Engineer: The target is a Bola-like protein from an unclassified Coemansia: MSSLPDDIKLKAEAEFPGCQVFLDDISGGCGAMYRVTLVWDGFEGMNRLKKHQRVNAAFKAEIAKMHAFEQKTFTKAQYEEELAKTATNPEETQ

The starting binder is a nanobody, numbered sequentially along its chain: QVQLQESGGGLVQAGGSLRLSCAASERLSDLQSMGWFRQGPGKEREFAAAIIVFVGTTYYADSVKGRFTISRDNDKNTVYLQMNSLKPDDTAVYYCAAIRGPNLRFRPEPSSFDYWGQGTQVTVSS

Here is the predicted structure of the unmutated complex.
Amino acid sequence: MSSLPDDIKLKAEAEFPGCQVFLDDISGGCGAMYRVTLVWDGFEGMNRLKKHQRVNAAFKAEIAKMHAFEQKTFTKAQYEEELAKTATNPEETQ
Amino acid sequence: QVQLQESGGGLVQAGGSLRLSCAASERLSDLQSMGWFRQGPGKEREFAAAIIVFVGTTYYADSVKGRFTISRDNDKNTVYLQMNSLKPDDTAVYYCAAIRGPNLRFRPEPSSFDYWGQGTQVTVSS
């Protein structure tokens, strides 16, 4: 029997080859709620709407089992920029 | 749970070089970052170097920039710290540390790292 996190990880590897995926349980007692973070250069050239549609399509079956779904999508360069913000100004990450 | 094992410490004369290794019990691709901290006699544990595993971006403390180089070998689940032009002030216990994720933050502080090795002693003689 697969879990929802395992299904998401497997789907991410198949649908976004070479990506890095992080899965964060944000449910705080409200039910199945997840944030998926994807780092994948295949997002290059996509606007935010296209990225949302691509991710929602990839995880359609898994999202249907959730109370809430959040996504964060980055190219590698965007991911590096995001991490660098806290490396230089750690007190500003709150 | 990630287990980290350091190796490569020892005694070296000032101006010399050492390479430290840190083997991880999980694939490096499952980690956000790995890095090295050090604790000298009577000092607090301080950041030395780190690598963001997936993208290869590196960070260095000002005290080691230009002398130390962090790298990784994903096939061996290992990161390395090449330490050149060593000085007596580099004498410390060197700790490997890792952040598993999931987060979008990197802070070069001990409190931000989830997993730690046992440490390896580096002693630089004058």
């Amino acid at each position: 029997m697969s879990s929802l996190p395992d299904d998401i990880k497997l789907k991410a590897e198949a649908e976004f080859p070479g990506c890095q995926v992080f899965l964060d349980d944000i449910s705080g007692g409200c039910g199945a709620m997840y944030r998926v973070t994807l780092v994948w250069d295949g997002f290059e050239g996509m606007n935010r709407l296209k990225k949302h549609q691509r991710v929602n399509a990839a995880f359609k079956a898994e999202i249907a089992k959730m109370h809430a779904f959040e996504q964060k999508t980055f190219t590698k360069a965007q991911y590096e920029e995001e991490l660098a913000k806290t490396a230089t100004n750690p007190e500003e990450t709150q | 749970q990630v287990q980290l094992q350091e190796s490569g410490g020892g005694l070296v004369q000032a101006g010399g070089s050492l390479r430290l290794s840190c083997a991880a019990s999980e694939r490096l691709s499952d980690l956000q970052s790995m890095g090295w901290f050090r604790q000298g006699p009577g000092k607090e544990r301080e950041f030395a170097a780190a690598i963001i595993v997936f993208v290869g971006t590196t960070y260095y403390a000002d005290s080691v920039k230009g002398r130390f180089t962090i790298s990784r070998d994903n096939d061996k689940n290992t990161v390395y710290l090449q330490m050149n032009s060593l000085k007596p002030d580099d004498t410390a216990v060197y700790y490997c540390a890792a952040i598993r994720g999931p987060n979008l933050r990197f802070r070069p502080e001990p409190s931000s790292f989830d997993y730690w090795g046992q440490g390896t002693q580096v002693t630089v003689s004058s």

Analyst: All structures and binding outcomes here are computed predictions, not measurements.

Engineer: How would binding shift if the binder took on Val55 to Tyr?

Analyst: It would probably weaken sharply, so the starting design stays as the template. Val55, in CDR2, rests against the target's helical Lys76, Tyr79 and Glu80. With tyrosine, no reliable complex emerges, perhaps because the ring is too large for that space.

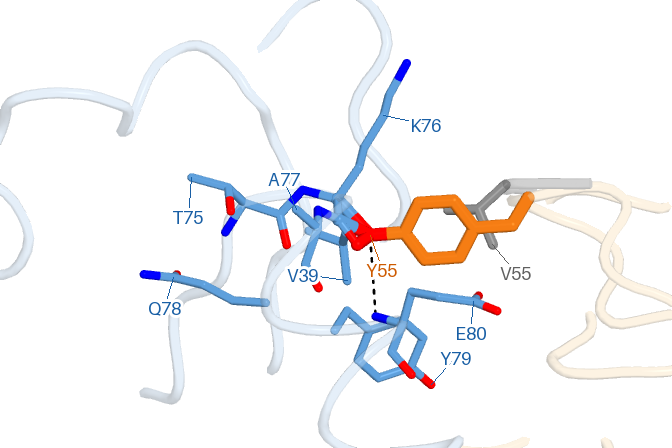
Val55 to Tyr near target Lys76, Tyr79 and Glu80, with the old side chain gray, the new one orange and target residues blue. The close-ups each come from a single predicted structure, whose polar contacts are dashed; the discussion ignores those that don't recur across predictions.

Engineer: Is binding preserved, improved or reduced following Val55 to Asp with Gly101 to Tyr?

Analyst: Greatly reduced, by prediction, and the binder's placement becomes uncertain. Aspartate would put a negative charge near the target's Glu80, while tyrosine adds bulk where CDR3's Gly101 only grazes target Phe22. Either could be responsible.

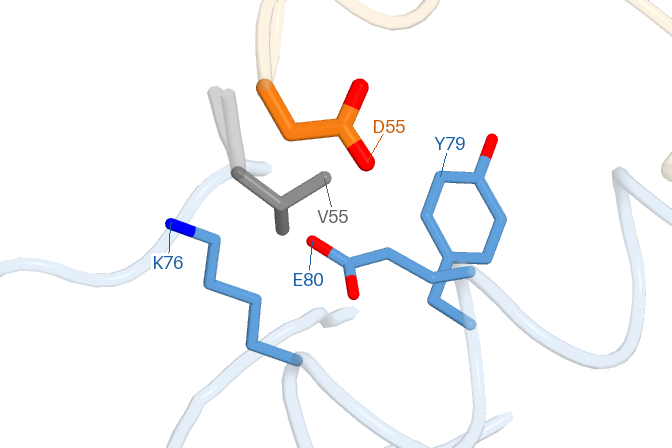
Val55 to Asp beside target Lys76, Tyr79 and Glu80.

Engineer: Is Phe54 to Leu with Phe106 to Ile deleterious?

Analyst: Yes, it is predicted to be severely so. CDR2's Phe54 nestles among the target's Cys19, Gln20, Val39 and Lys76, and CDR3's Phe106 lies on its helical Leu83 and Ala87. With both rings gone there is no dependable pose, and I cannot apportion the loss.

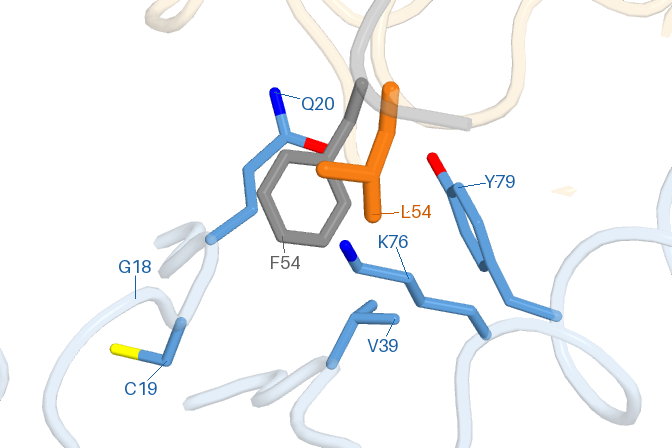
Phe54 to Leu among target Cys19, Gln20, Val39 and Lys76.

Engineer: Should I expect Phe54 to Val with Tyr59 to Met to boost binding?

Analyst: No, expect a steep decline, with no convincing complex. Valine probably fills less of the site that Phe54 occupies, and methionine replaces a CDR2 ring that leans on the target's Ala87. Both are hydrophobic, which suggests that shape matters too.

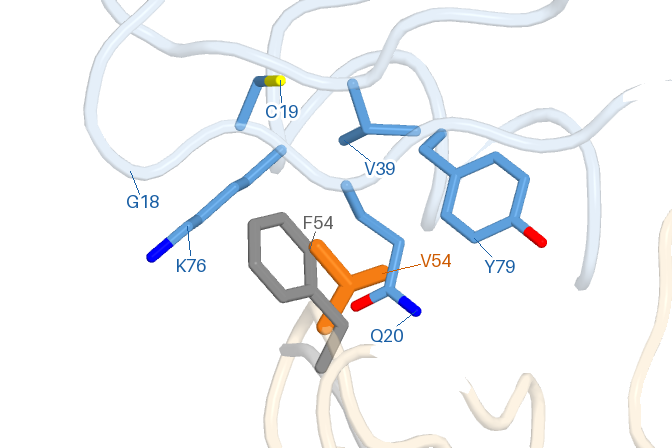
Phe54 to Val near target Cys19, Gln20, Val39 and Lys76.

Engineer: How does the variant with Pro102 to Asn and Phe106 to Lys compare with the template?

Analyst: Its predicted affinity falls far short, and its pose is unresolved. Pro102, in CDR3, sits against the target's Phe22, Leu23 and Asp24. Asparagine may loosen the loop, and lysine brings a charge to the nonpolar patch at target Leu83 and Ala87.

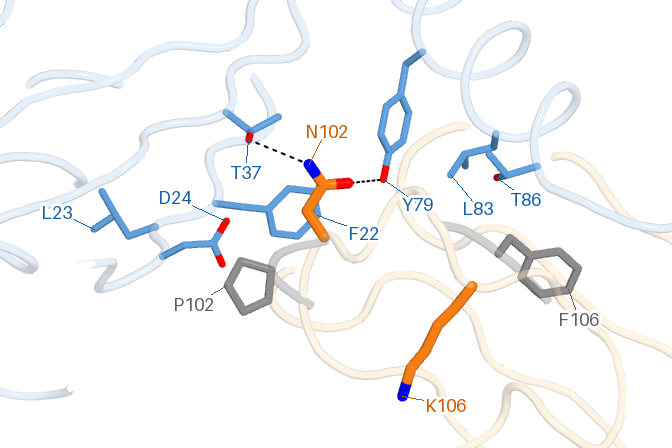
Pro102 to Asn and Phe106 to Lys, with target Phe22, Leu23, Asp24 and Leu83.

Engineer: How would binding shift with Val55 to Ala and Tyr59 to Lys?

Analyst: It would likely weaken a great deal, and no trustworthy pose remains. Alanine offers less surface to the target's Lys76 and Tyr79, and lysine replaces the ring beside its Ala87 with a flexible, charged chain. Both changes plausibly cost packing.

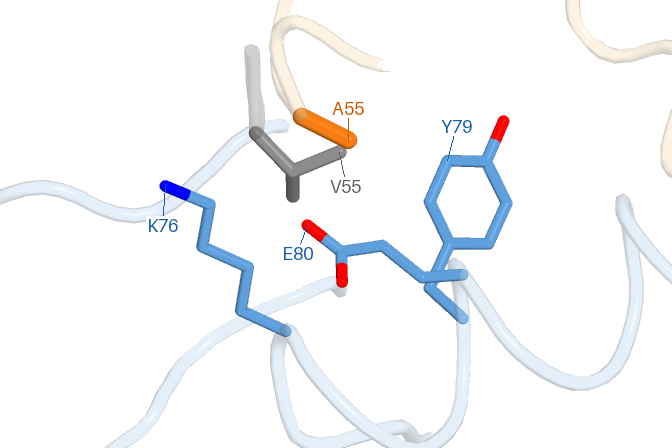
Val55 to Ala next to target Lys76, Tyr79 and Glu80.

Engineer: Do Phe54 to Ile and Arg105 to Leu preserve, improve or reduce binding?

Analyst: They reduce it in the prediction. Ile54 keeps the target's Gln20, Val39 and Lys76 and reaches Tyr79, but loses Cys19. In CDR3, Leu105 retains arginine's contact with target Thr86 but not Thr93. Every replacement of Phe54 so far accompanies a decline, hinting that the ring fits best, though each has a partner mutation.

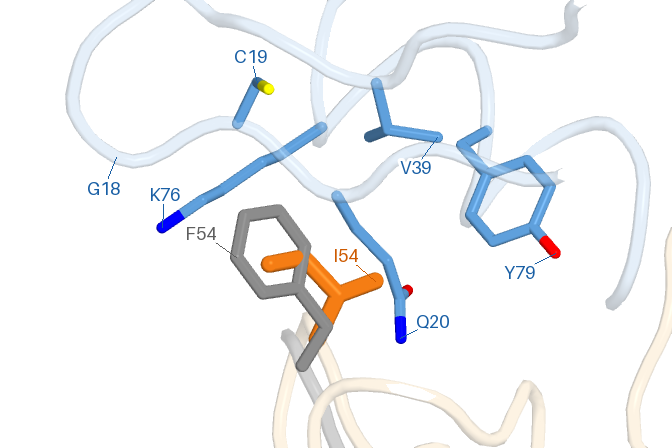
Phe54 to Ile among target Cys19, Gln20, Val39, Lys76 and Tyr79.

Engineer: Is Asp30 to Gln with Arg107 to Thr harmful to binding?

Analyst: Yes, it is predicted to be. CDR1's Asp30 forms a salt bridge with the target's Lys9, which neutral glutamine only brushes. CDR3's Arg107 hydrogen-bonds to target Thr93 and the Pro90 backbone, whereas the shorter threonine merely skims Thr86. Either loss could explain the drop.

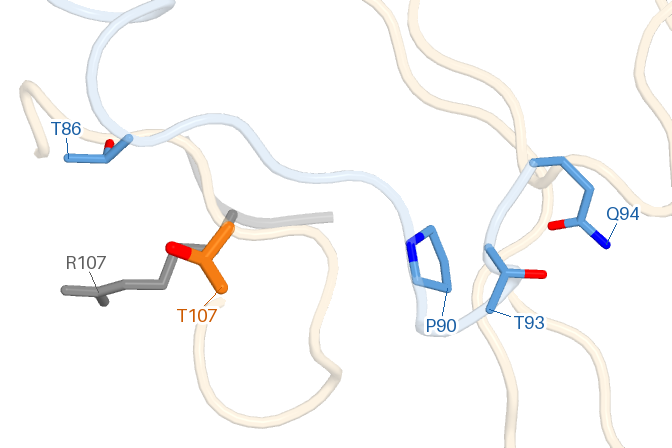
Arg107 to Thr near target Thr86, Pro90 and Thr93.

Engineer: Should I expect a boost from Tyr59 to Ile with Leu104 to His?

Analyst: No, a large decline is likely, without a credible pose. Leu104, in CDR3, lies against the target's Phe74 and Tyr79, an aromatic surface that may suit the more polar histidine poorly. The binder's ring beside target Ala87 also goes, so the cause is ambiguous.

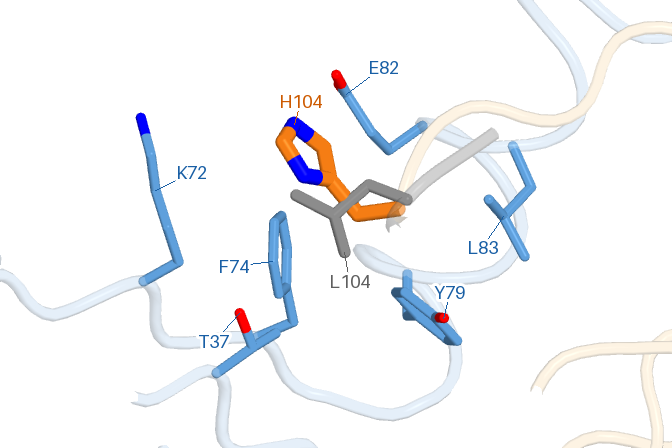
Leu104 to His beside target Phe74 and Tyr79.

Engineer: How does the Glu109 to Asp variant compare?

Analyst: It matches the template closely in predicted affinity and is not carried forward. Glu109, in CDR3, hardly reaches the target's Pro90, and the shorter aspartate makes no lasting contact. The binder's Pro102 also slips off target Leu23, so neither contact appears important.

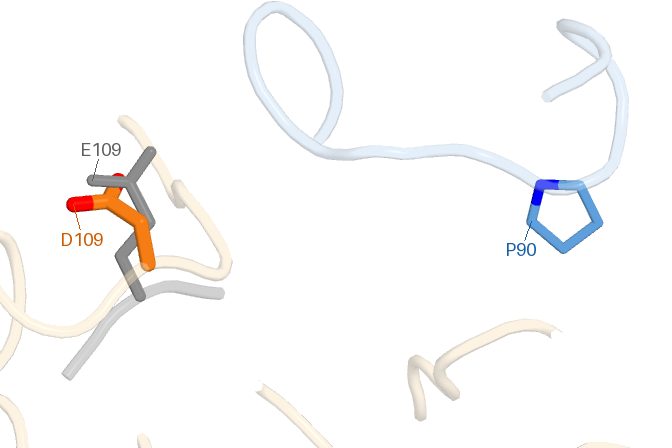
Glu109 to Asp near target Pro90.

Engineer: How would binding shift with Val53 to Ile and Glu109 to Asp together?

Analyst: It would probably not shift, so the template stands. Neither valine nor isoleucine at CDR2 position 53 steadily engages the target, nor does Asp109. The binder's Leu31 loses a backbone hydrogen bond to target Gln20 at no evident cost.

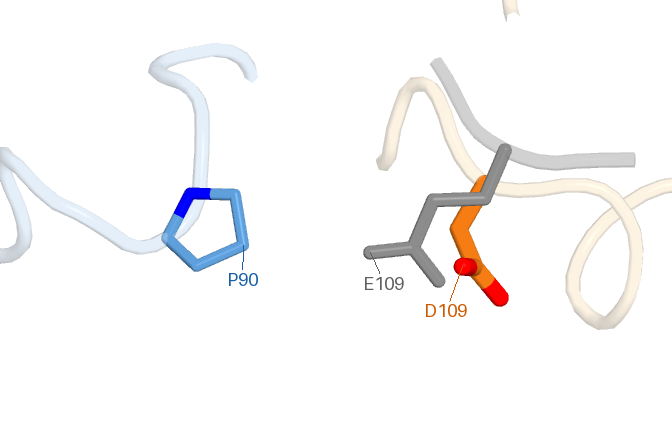
Glu109 to Asp, shown with target Pro90.

Engineer: Is binding preserved, improved or reduced after Ser29 to Leu and Asp30 to Trp?

Analyst: Reduced, as modelled. In CDR1, Leu29 keeps serine's backbone hydrogen bond to the target's Gln20. Trp30 gives up the salt bridge for glancing contacts with target Lys9, Glu13 and Gln20, and binder Phe106 loses target Leu83. Both variants lacking Asp30 decline, which suggests its charge is useful.

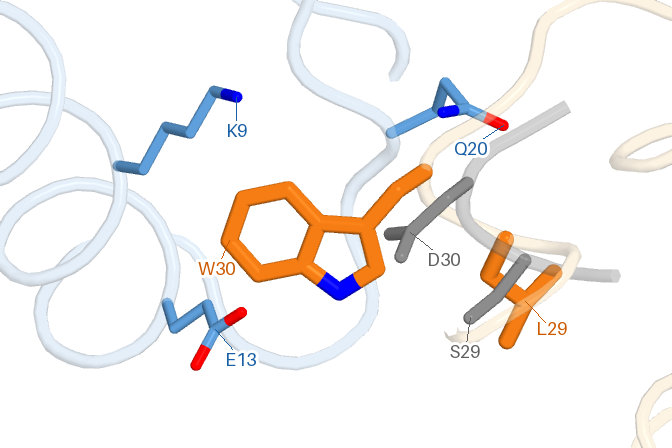
Ser29 to Leu and Asp30 to Trp near target Lys9, Glu13 and Gln20.

Engineer: Is Tyr59 to Leu deleterious?

Analyst: Yes, the prediction is weaker binding. Tyrosine reaches the target's Ala87, while leucine makes no sustained contact. This mutation stands alone, so it shows that position 59 matters, probably through the ring's reach. That may also contribute to the declines with methionine, lysine and isoleucine there.

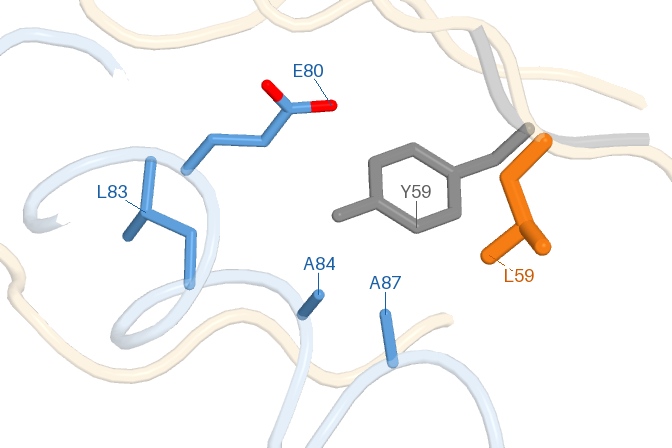
Tyr59 to Leu near target Leu83, Ala84 and Ala87.

Engineer: Should I expect Leu31 to Asn with Phe106 to Tyr to boost binding?

Analyst: No, expect a decline. Tyr106 keeps phenylalanine's packing on the target's Leu83 and Ala87 and its backbone hydrogen bonds with Thr86 and Ala87. CDR1's Asn31 loses the bond to target Gln20, but an earlier variant loses that harmlessly, so the contacts leave this result unexplained.

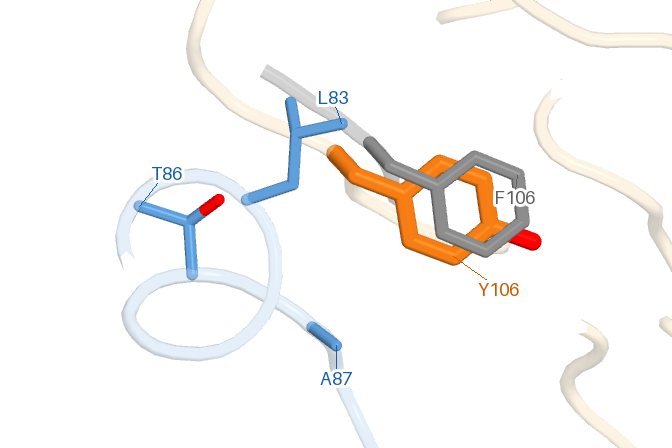
Phe106 to Tyr against target Leu83, Thr86 and Ala87.

Engineer: How does the variant with Arg27 to Ser and Phe106 to Val compare?

Analyst: It is predicted to outperform the template and replaces it. CDR1's Arg27 sits near the target's Lys9, and serine removes that pairing of positive charges. Val106 loses the ring's packing but keeps the backbone bonds with target Thr86 and Ala87, while binder Pro108 gains contact with Ala87. Relief of repulsion is a plausible cause, though not isolated. Evidently the ring at 106 is not indispensable.

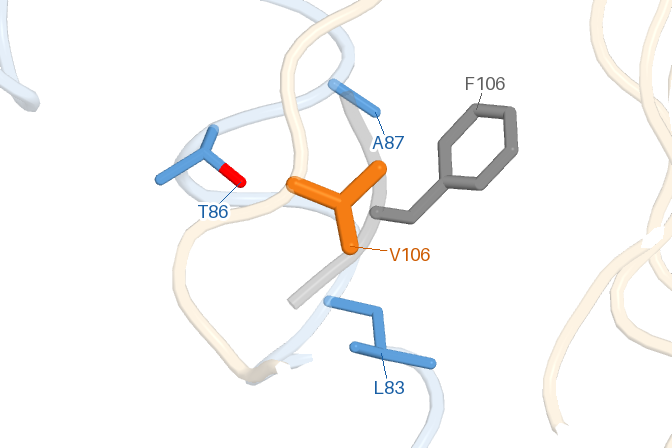
Phe106 to Val beside target Leu83, Thr86 and Ala87.

Engineer: How would binding shift if this template took on Pro108 to Leu?

Analyst: It would probably strengthen, and this variant becomes the template. Both side chains at this CDR3 position touch the target's Ala87, and binder Arg107 actually loses its hydrogen bond to target Thr93. The contacts don't explain the gain, though leucine may fit more snugly or let the loop relax.

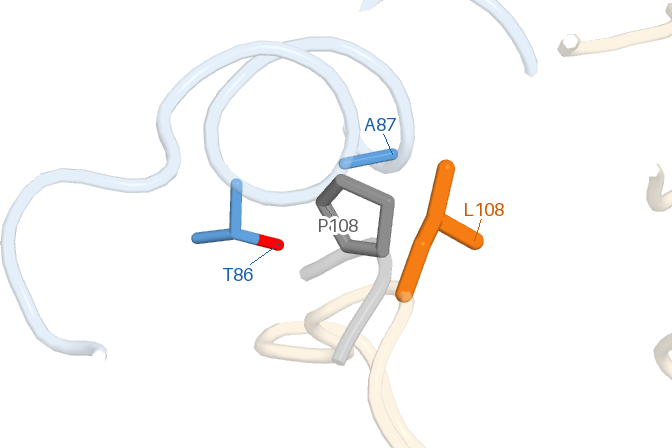
Pro108 to Leu near target Thr86 and Ala87.

Engineer: Is binding preserved, improved or reduced following Leu31 to Phe and Val106 to Phe?

Analyst: Improved, by prediction, so both mutations join the template. Phe31 keeps the backbone bond to the target's Gln20, and the restored Phe106 again covers target Leu83 and Ala87. The binder's Gln32 also gains target Leu83, and its Arg105 gains a backbone hydrogen bond to Thr86. Fuller coverage of the helix may help, but neither mutation can take sole credit.

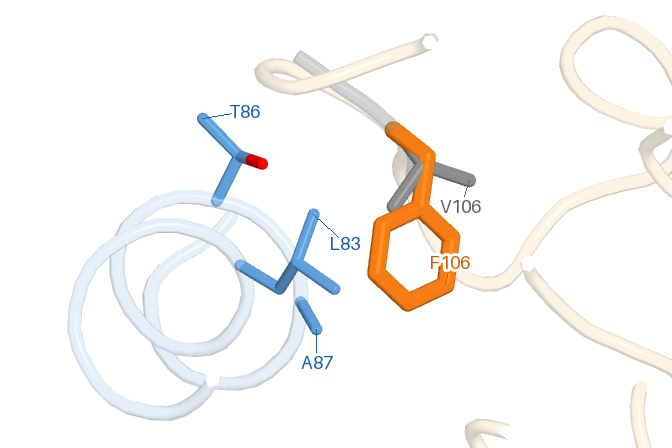
Val106 to Phe against target Leu83, Thr86 and Ala87.

Engineer: Is Thr57 to Met with Tyr59 to Ser deleterious?

Analyst: Yes, strongly so in the prediction. CDR2's Thr57 both hydrogen-bonds to and presses against the target's Glu80, whereas methionine lacks the hydroxyl and touches Ala84 instead. Ser59 loses tyrosine's contacts with target Ala87 and Thr88. Together they probably loosen CDR2's hold on the helix.

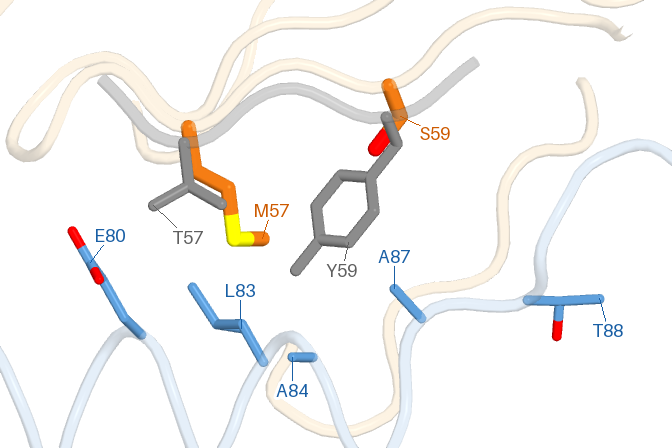
Thr57 to Met and Tyr59 to Ser along target Glu80, Ala84, Ala87 and Thr88.

Engineer: Should I expect Arg100 to Asn with Asn103 to Phe to boost binding?

Analyst: No, expect a large decline. In CDR3, Arg100 only grazes the target's Phe22, a contact asparagine loses, and position 103 just skims target Leu83 either way. Such slight contacts explain little. The binder's Phe31 and Arg105 lose their backbone bonds to target Gln20 and Thr86, so altered loop shape is a possibility.

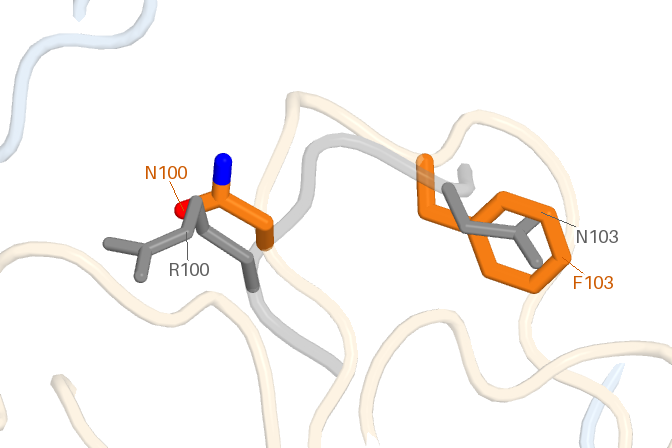
Arg100 to Asn and Asn103 to Phe, with no target residue close enough to draw.

Engineer: Which design is best overall?

Analyst: The one carrying Arg27 to Ser, Leu31 to Phe and Pro108 to Leu, with Phe106 restored. Its predicted binding is far better than the starting design's, and its modelled interface is confident: QVQLQESGGGLVQAGGSLRLSCAASESLSDFQSMGWFRQGPGKEREFAAAIIVFVGTTYYADSVKGRFTISRDNDKNTVYLQMNSLKPDDTAVYYCAAIRGPNLRFRLEPSSFDYWGQGTQVTVSS

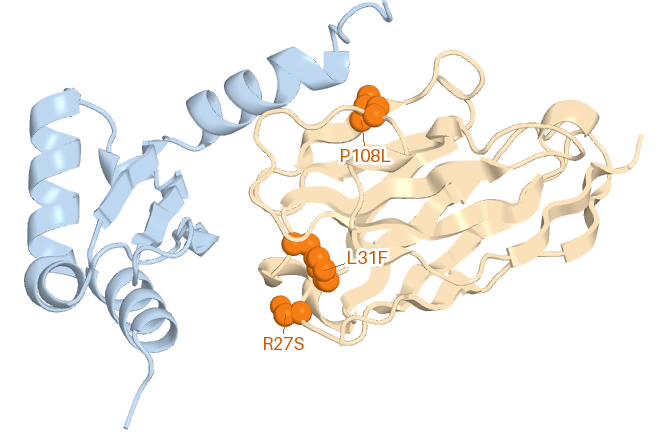
The final complex, with the target pale blue, the binder pale orange and side chains that differ from the start as orange spheres.

Engineer: What does this target want from a binder?

Analyst: The predictions favor close, largely nonpolar packing across its helix and neighbouring strands. In CDR2, that means Phe54 against target Cys19, Gln20, Val39 and Lys76, a compact Val55 against Lys76, Thr57's hydroxyl at Glu80, and Tyr59's ring over Ala87 and Thr88. In CDR3, they favor Pro102 on target Phe22 and Asp24, Leu104 on Phe74 and Tyr79, and Leu108 on Ala87. Binder position 106 supplies backbone bonds to target Thr86 and Ala87, with phenylalanine adding cover over Leu83. In CDR1, they favor backbone bonds to target Gln20, and an acidic residue 30 and uncharged residue 27 near target Lys9.

The predictions argue against a bulky ring at binder position 55, losing the rings at 54 or 59, and putting polar or charged groups on the nonpolar patches. Changing Arg100 and Asn103 together is also disfavored, despite their slight contact. Only the preferences at 55, 59 and 108 rest on single mutations, so the others are less certain.